# Designing a minibinder for a Rotaria SAM domain-containing protein

The target is a SAM domain-containing protein from Rotaria.

Target sequence: MQSLHYNNGSIKLTRERATMVSRWESHEVARWIAGLAGIQSDISEIFLKHCINGAALEILLREDLIHMGIIKLDQQLILMQSIDLLLTLV

Starting binder: MSEEEELEEDLREFQRYARKHMKRMYKYLKNNGADEERFYKVFGRLAKRFLRRFEAEFPDPEASREFYEFLNRQIEHYKKRFEEEREEER

Backbone model:
């Protein structure tokens, strides 16, 4: 018989983190962007310039990145994957 | 508690979390004037994130199908509500 699986905070941590991310202000999003591996250094300033806060991350589409001037595909894909992972953990 | 009962409880916990998050996302999209195309893209992406997380925690194909069907029912619910509320604004 398999014992109780370790999930003592997995779902709870996910809910708590989603609440925290959705309340991030633009400077907090930009700071998080600046820490991403493989992202060009100017991307965080682009997010800050466009006032992308944590709530906006949840609705951001790849097409929005193009309109923000982020035209390199590798940057777009890294950003969208990183945002997906951030929101999945939350 | 049996393994089946623990899995069922975990499924219900994921469903409760997903329901709450989708309700919040619906309100956010509506308040930001999202059109039908953005709604479908955002909710589709959200559902994929939830399913990916569920499958990572609980590799049980039957439970995954049940959760997937739950997510689809939520999307259809909010699609219908979205259309009704847009007509009321006119």
């Amino acid at each position: 018989m398999q014992s109780l699986h370790y999930n003592n905070g997995s779902i709870k941590l996910t809910r708590e983190r989603a609440t925290m991310v959705s309340r991030w202000e633009s400077h907090e999003v930009a700071r998080w962007i600046a820490g991403l591996a493989g992202i060009q250094s100017d991307i965080s300033e682009i997010f800050l310039k466009h006032c992308i806060n944590g709530a906006a991350l949840e609705i951001l589409l790849r097409e929005d990145l193009i309109h923000m001037g982020i035209i390199k595909l590798d940057q777009q894909l890294i950003l969208m994957q990183s945002i997906d992972l951030l929101l999945t953990l939350v | 508690m049996s393994e089946e009962e623990e899995l069922e409880e975990d499924l219900r916990e994921f469903q409760r979390y997903a329901r709450k998050h989708m309700k919040r996302m619906y309100k956010y999209l509506k308040n930001n004037g999202a059109d039908e195309e953005r709604f479908y893209k955002v909710f589709g992406r959200l559902a994929k994130r939830f399913l990916r997380r569920f499958e990572a925690e609980f590799p049980d194909p039957e439970a995954s199908r049940e959760f997937y069907e739950f997510l689809n029912r939520q999307i259809e619910h909010y699609k219908k509500r979205f259309e009704e509320e847009r007509e009321e604004e006119r």

Every structure we look at, and every verdict on a sequence change, is computed rather than measured.

## Around the target's Glu58 and Ile59

We begin with p.His21Arg + p.Met25Val, in the binder's first helix, and computed binding goes up sharply. His21 only grazes the target's Glu58, whereas the longer, positively charged arginine forms a salt bridge with it and hydrogen-bonds to the backbone of Leu87. Val25 rests against Glu58 much as methionine does. Arginine is the likelier contributor, though the replacements arrive together. This becomes the best design so far.

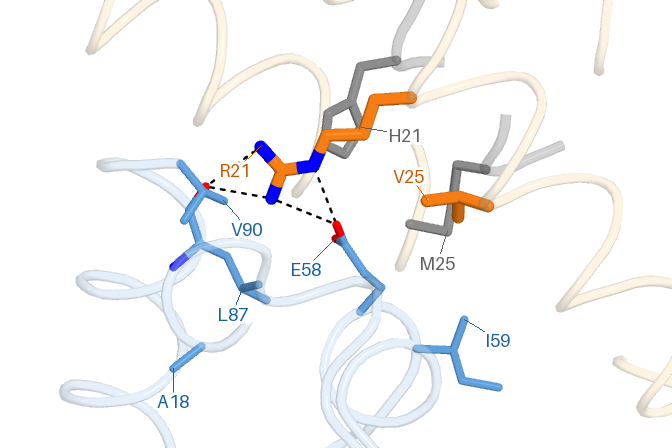
Here is p.His21Arg + p.Met25Val near the target's Glu58, Ile59 and Leu87, with old side chains gray, new ones orange and target residues blue. Here and below, any dashes link polar atoms that lie close in one sampled model; only those that persist from model to model count as bonds in the text.

Next, p.Arg21Glu + p.Arg38Asn ranks far lower, with no reliable placement on the target. Glu21 would face the target's Glu58 with a like charge. In the second helix, Arg38 reaches the target's Ile59 backbone, Leu61 and Asp64, a span that short, neutral asparagine probably cannot cover. We keep both arginines.

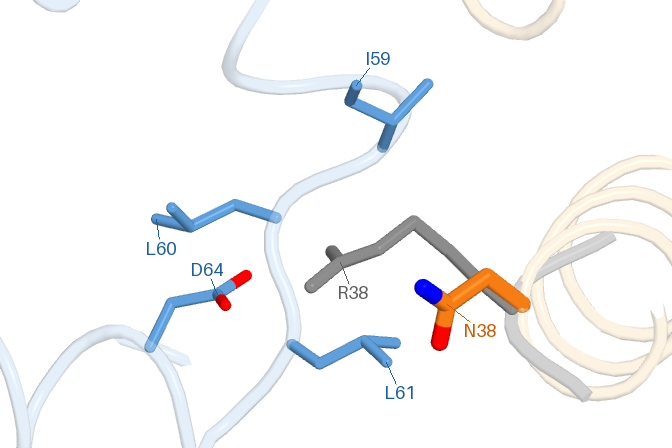
The p.Arg38Asn replacement is overlaid on the earlier pose beside the target's Ile59, Leu61 and Asp64.

## The second helix and the target's acidic residues

The mutant p.Val42Thr + p.Arg49Gln + p.Arg52His also falls far behind in the prediction, and its position is uncertain. Val42 lies against the target's Ile59, where threonine would add a polar hydroxyl. Arg49 pairs with the target's Glu58 and Asp84, and Arg52 with Asp84, so much of the positive charge facing that patch disappears at once. We cannot say which change matters most.

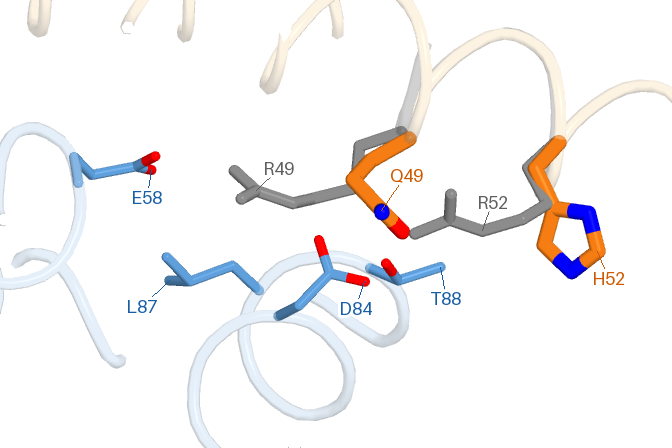
On the earlier pose, p.Arg49Gln + p.Arg52His appears with the target's Glu58, Asp84, Leu87 and Thr88.

With p.Arg21Ala + p.Arg38Lys + p.Arg49Met, computed binding drops steeply, and the binder shifts. Lys38 preserves the arginine's contacts, including the salt bridge to the target's Asp64. Ala21, however, loses its hold on the target, and Met49 gives up its salt bridges and settles against the target's Leu89. The contacts point to positions 21 and 49 more than to 38.

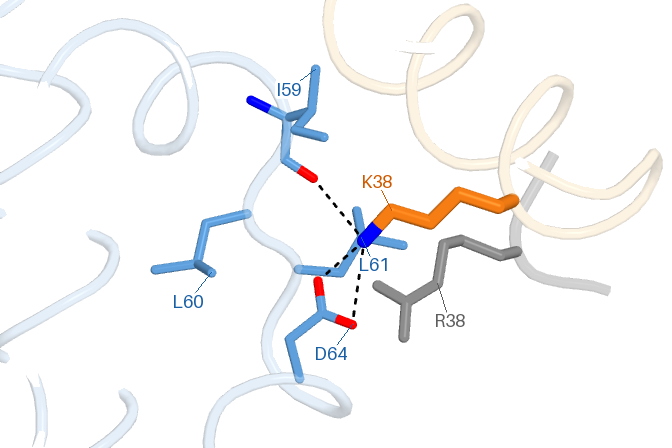
This view shows p.Arg38Lys among the target's Ile59, Leu60, Leu61 and Asp64.

We expect p.Arg38Leu + p.Arg45Gln + p.Arg53Ser to be a much weaker binder, and it has no dependable pose. Each of these arginines donates to the target's backbone: Arg38 at Ile59, Arg45 at Glu58 and Leu60, and Arg53 at Val90. Leucine's side chain cannot donate a hydrogen bond, and glutamine and serine may lack the reach.

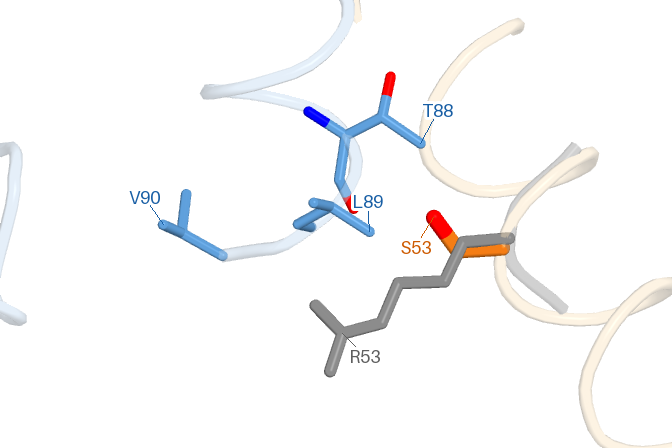
Laid onto the earlier pose, p.Arg53Ser is shown by the target's Thr88, Leu89 and Val90.

The combination p.Arg21Glu + p.Arg38Ala + p.Arg53Leu ranks far lower too, again without a convincing docking position. Leu53 might still lean on the target's Thr88, but cannot replace the hydrogen bond to Val90. Meanwhile, the partner for the target's Asp64 is gone, and the partner for Glu58 has its charge reversed.

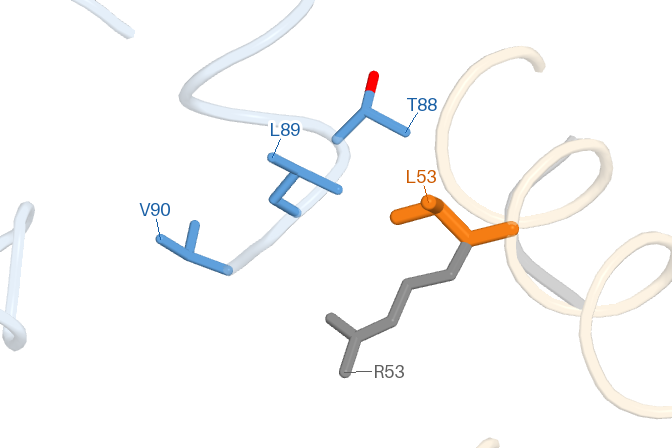
The earlier pose frames p.Arg53Leu and the target's Thr88, Leu89 and Val90.

## Both helices along the target's Glu58 to Leu61

For p.Arg21Val + p.Leu29Ile + p.Arg45Tyr, computed binding goes down a long way. Ile29 keeps leucine's contact with the target's Ile59. Tyr45 trades backbone hydrogen bonds for packing on the target's Leu61 and Met80 and a hydrogen bond to Asp84, while Val21 hardly reaches Glu58. The tyrosine's new contacts apparently do not make up for what the arginines provide.

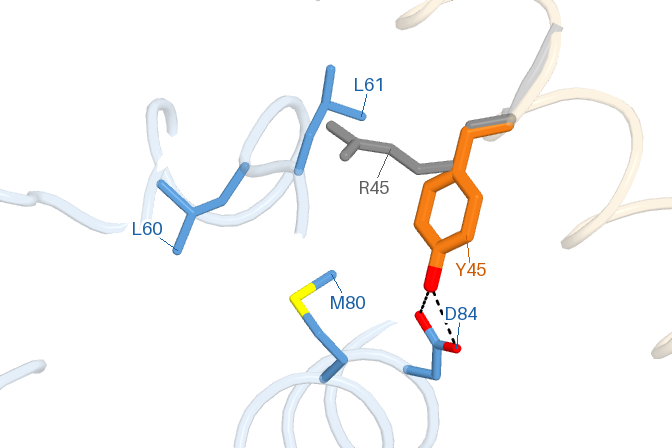
With the old binder laid onto the new pose, p.Arg45Tyr is seen near the target's Leu61, Met80 and Asp84.

Now take p.Arg21Glu + p.Val25Thr, which comes out far behind in the prediction and cannot be placed with confidence. Threonine is about the size of valine, though more polar. The more drastic change is an acid where arginine pairs with the target's Glu58, so repulsion is a plausible explanation even with Arg38 intact.

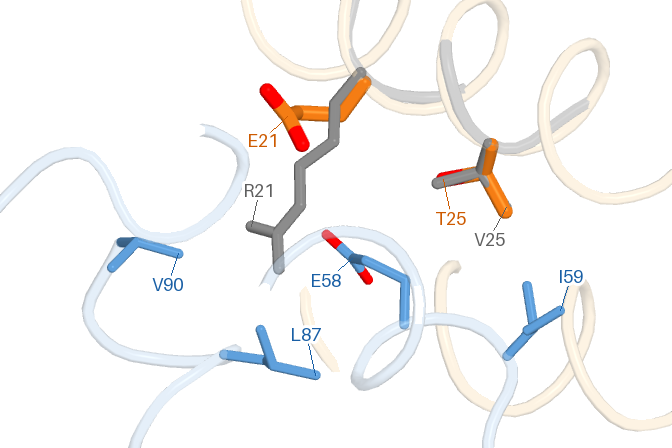
Here p.Arg21Glu + p.Val25Thr is superimposed on the earlier pose near the target's Glu58, Ile59 and Leu87.

The pair p.Val42Met + p.Arg45Met is expected to bind much more weakly, although Arg21 stays. Met42 still touches the target's Ile59, and Met45 lies against Leu61. What disappears is Arg45's hydrogen bonding to the target's Glu58 and Leu60 backbone. As with tyrosine, packing seems a poor substitute, though the extra bulk at 42 could also contribute.

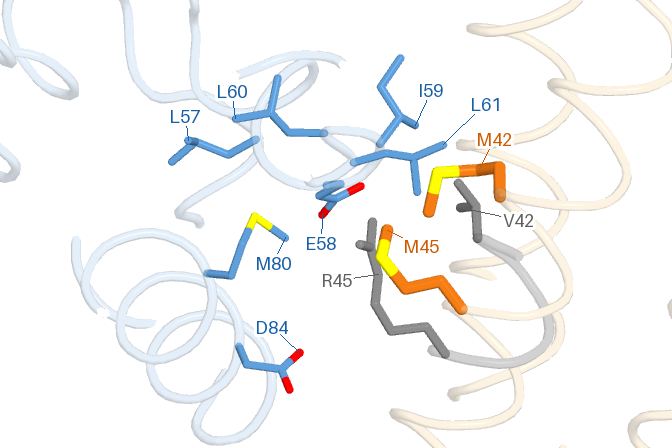
We see p.Val42Met + p.Arg45Met with the target's Glu58, Ile59, Leu60 and Leu61.

Then p.Arg21Ile + p.Tyr78Phe + p.Glu88Ala ranks far lower. Binder positions 78 and 88, in the third helix, make no lasting target contact before or after. Ile21 merely brushes the target's Glu58, losing both the salt bridge and the hydrogen bond to Leu87. This strongly suggests that Arg21 matters, although effects on the binder's own fold remain possible.

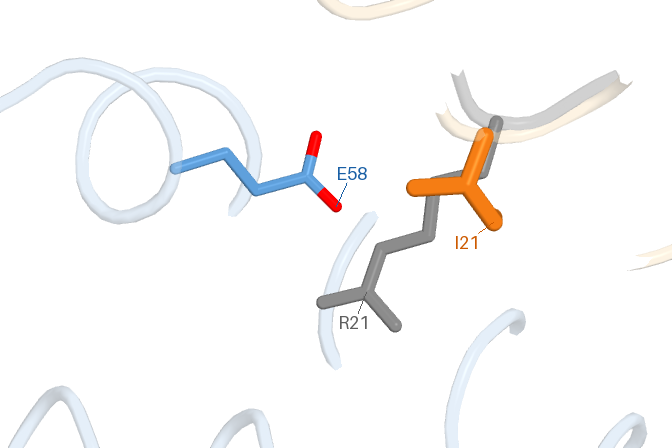
The p.Arg21Ile replacement faces the target's Glu58, with the old binder laid onto the new pose.

## The target's C-terminal end and the Ala55 patch

Computed binding falls heavily for p.Arg21Gln + p.Arg52Leu + p.Arg53Tyr, and no trustworthy pose emerges. Glutamine can hydrogen-bond but offers the target's Glu58 no charge. Leu52 cannot reproduce arginine's polar links to the target's Asp84 and Thr88, and a rigid tyrosine at 53 may not reach the Val90 backbone in the same way.

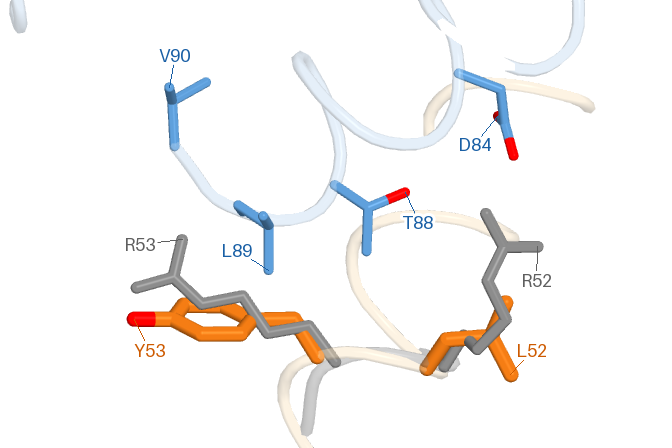
Placed on the earlier pose, p.Arg52Leu + p.Arg53Tyr is drawn with the target's Asp84, Thr88 and Val90.

The mutant p.Tyr28Glu + p.Leu29Pro lands far behind in the prediction, in a shifted pose. Tyr28 covers the target's Ala55, Ala56 and Ile59, and Leu29 also meets Ile59. Glu28 scarcely touches this nonpolar patch, and Pro29 leaves it. Proline may also distort the first helix, which would fit Arg21 losing its hydrogen bond to the target's Leu87.

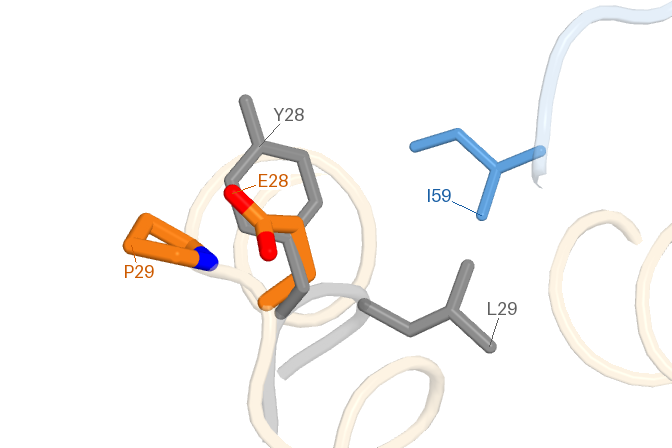
The old binder is laid onto the new pose to show p.Tyr28Glu + p.Leu29Pro by the target's Ile59.

With p.Lys20Arg + p.Arg49Gln, computed binding goes up. Position 20 has no stable target contact with either side chain. Gln49 gives up arginine's salt bridges but hydrogen-bonds to the target's Asp84 and still packs against Leu87 and Thr88. Perhaps a neutral donor is enough while Arg52 supplies the charge; the earlier Gln49 mutant changes both Arg52 and Val42. We carry both replacements forward in the best design so far.

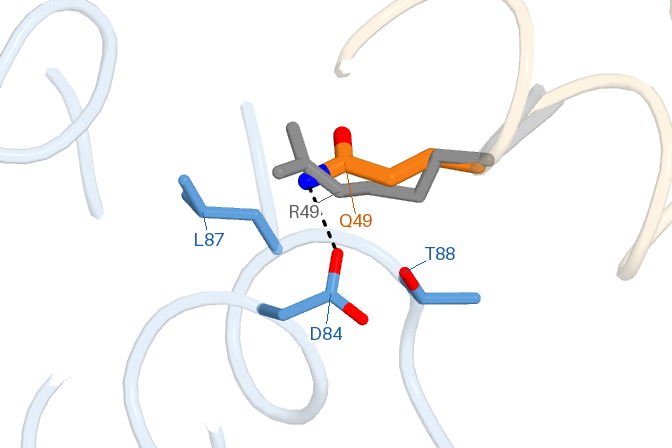
Here is p.Arg49Gln beside the target's Asp84, Leu87 and Thr88, with the old binder laid onto the new pose.

Against that design, p.Tyr28Leu + p.Phe50Lys ranks lower. Leu28 keeps the target's Ala55 and Ile59 but loses Ala56, so the smaller side chain may cover the patch less well. In the second helix, Phe50 has no regular target contact, and Lys50 only just meets the target's Val90. We keep neither replacement from this mutant.

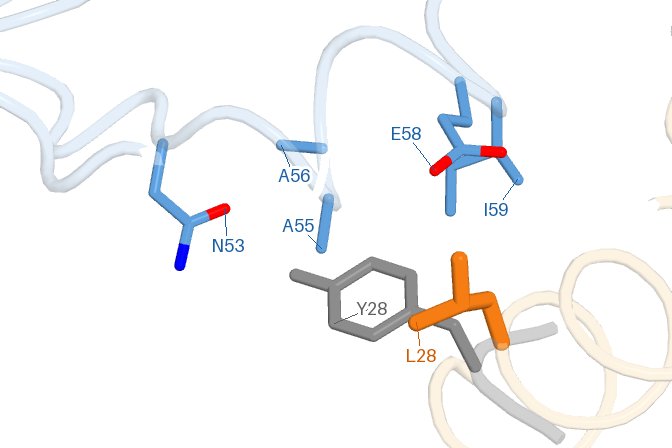
This close-up shows p.Tyr28Leu with the target's Ala55, Ala56 and Ile59.

## The rim, from the target's Arg15 and Ser22 to Glu63

We expect p.Arg24Asn + p.Ala63Leu to bind far more weakly, and its placement is unresolved. Arg24 hydrogen-bonds to the target's Ser22 and forms a salt bridge with Glu58. Asparagine is uncharged and probably too short to serve both. Binder Ala63 lies off the interface in the third helix, though leucine there could disturb the fold.

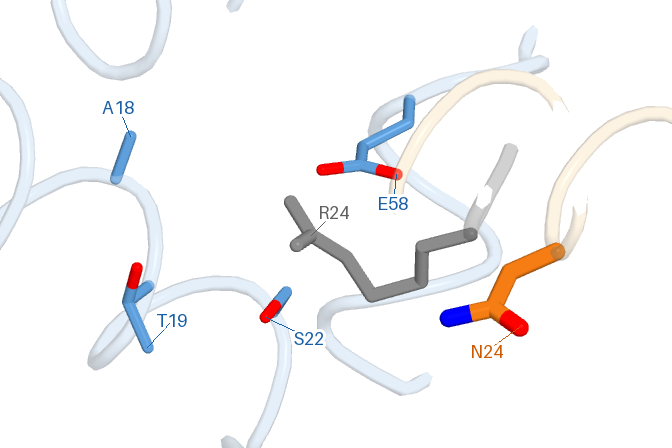
Overlaid on the earlier pose, p.Arg24Asn sits near the target's Ser22 and Glu58.

Next, p.Phe14Val + p.Phe54Ile comes out behind in the prediction. The ring of Phe14 lies against the target's Arg15, a favorable kind of neighbor for an aromatic group. Valine loses that contact and only skims the target's Leu89. Position 54 stays off the target, so any effect there is probably indirect.

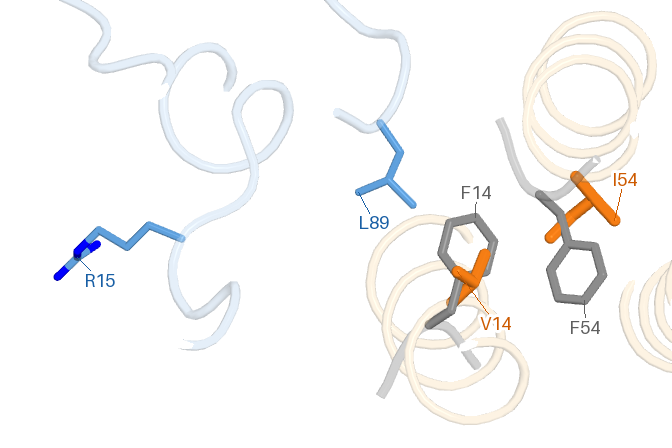
The p.Phe14Val + p.Phe54Ile replacements are shown with the target's Arg15 and Leu89.

The mutant p.Asn32Ala + p.Lys41Glu + p.Phe50Lys comes out ahead in the prediction. Ala32, in the first helix, gains a faint contact with the target's Ile59. Glu41 still packs on the target's Leu61 but loses lysine's salt bridge to Glu63. Lys50 now hydrogen-bonds to the target's Val90 backbone, and Tyr28 moves from Ala56 and Ile59 toward Ser22 and Glu58. The contacts do not fully explain the gain, and Lys50 also appears in a mutant that ranks lower. All three replacements join the best design so far.

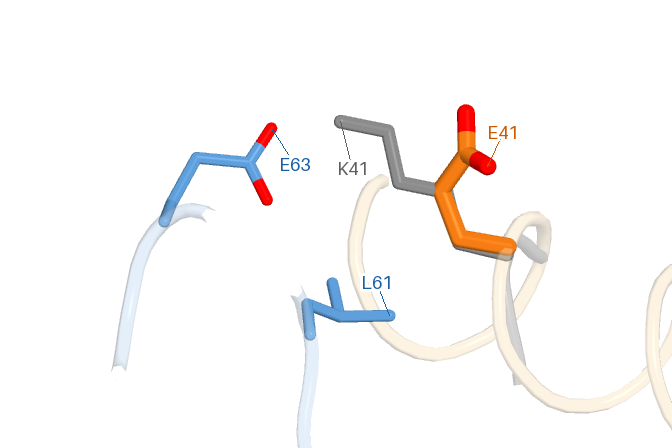
We see p.Lys41Glu next to the target's Leu61 and Glu63.

With p.Met1Pro + p.Lys27Ala + p.Tyr28Leu, computed binding goes down sharply, leaving no reliable pose. Neither Met1 nor Lys27 holds the target, whereas Tyr28 now spans the target's Ser22, Ala55 and Glu58. Losing the broad ring is the likeliest cause, consistent with the earlier leucine mutant, though neither tests it alone.

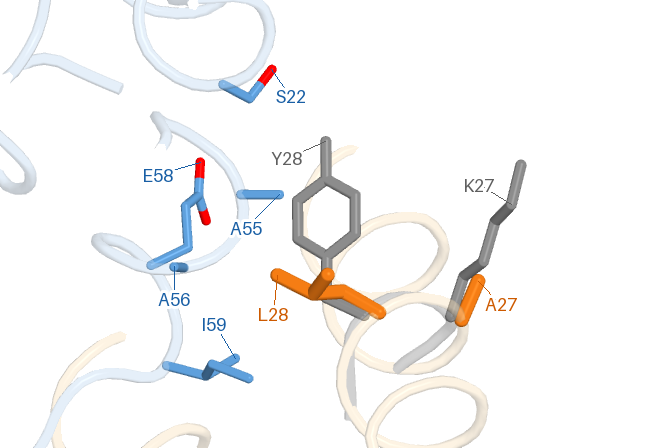
On the earlier pose, p.Lys27Ala + p.Tyr28Leu is drawn near the target's Ser22, Ala55 and Glu58.

## The whole interface

The best design overall carries p.Lys20Arg + p.His21Arg + p.Met25Val + p.Asn32Ala + p.Lys41Glu + p.Arg49Gln + p.Phe50Lys. It ranks far higher than the starting binder, and its interface is predicted with confidence.

Final binder: MSEEEELEEDLREFQRYARRRMKRVYKYLKNAGADEERFYEVFGRLAKQKLRRFEAEFPDPEASREFYEFLNRQIEHYKKRFEEEREEER

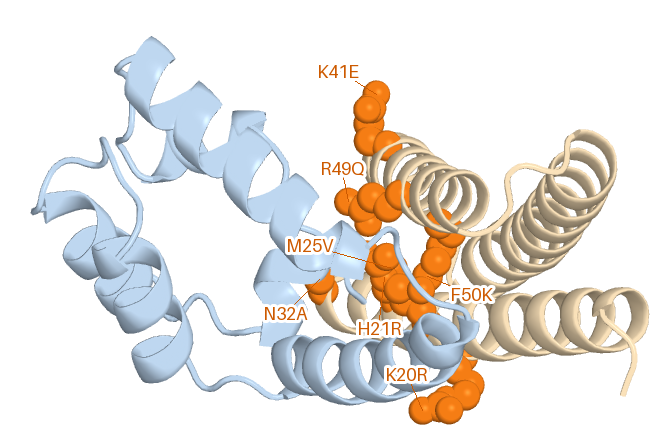
The final complex shows the target in pale blue, the binder in pale orange and side chains that differ from the start as orange spheres.

So what does this target want? The predictions favor long, positively charged donors facing its acids and exposed backbone. The clearest case is binder Arg21, which joins the target's Glu58 and Leu87. Arg24 also serves Glu58, Arg38 reaches Asp64, Arg45 bonds to the Glu58 and Leu60 backbone, and Arg52 holds Asp84 and Thr88. Charge is not needed everywhere: glutamine suits position 49, and glutamate is tolerated at 41. Lys50 reaches the target's Val90, while Arg53 ends up near the like-charged Arg15, leaving its value uncertain.

Around these, the predictions favor aromatic rings at binder positions 14 and 28, with Tyr17 also against the target's Arg15, and aliphatic side chains at 25, 29 and 42 against Glu58 and Ile59. They argue against an acidic or neutral residue at 21, trading Arg45's hydrogen bonds for packing, shrinking Tyr28, putting proline in the first helix, and removing several interface arginines together. Since every mutant combines replacements, each single-position preference remains an inference.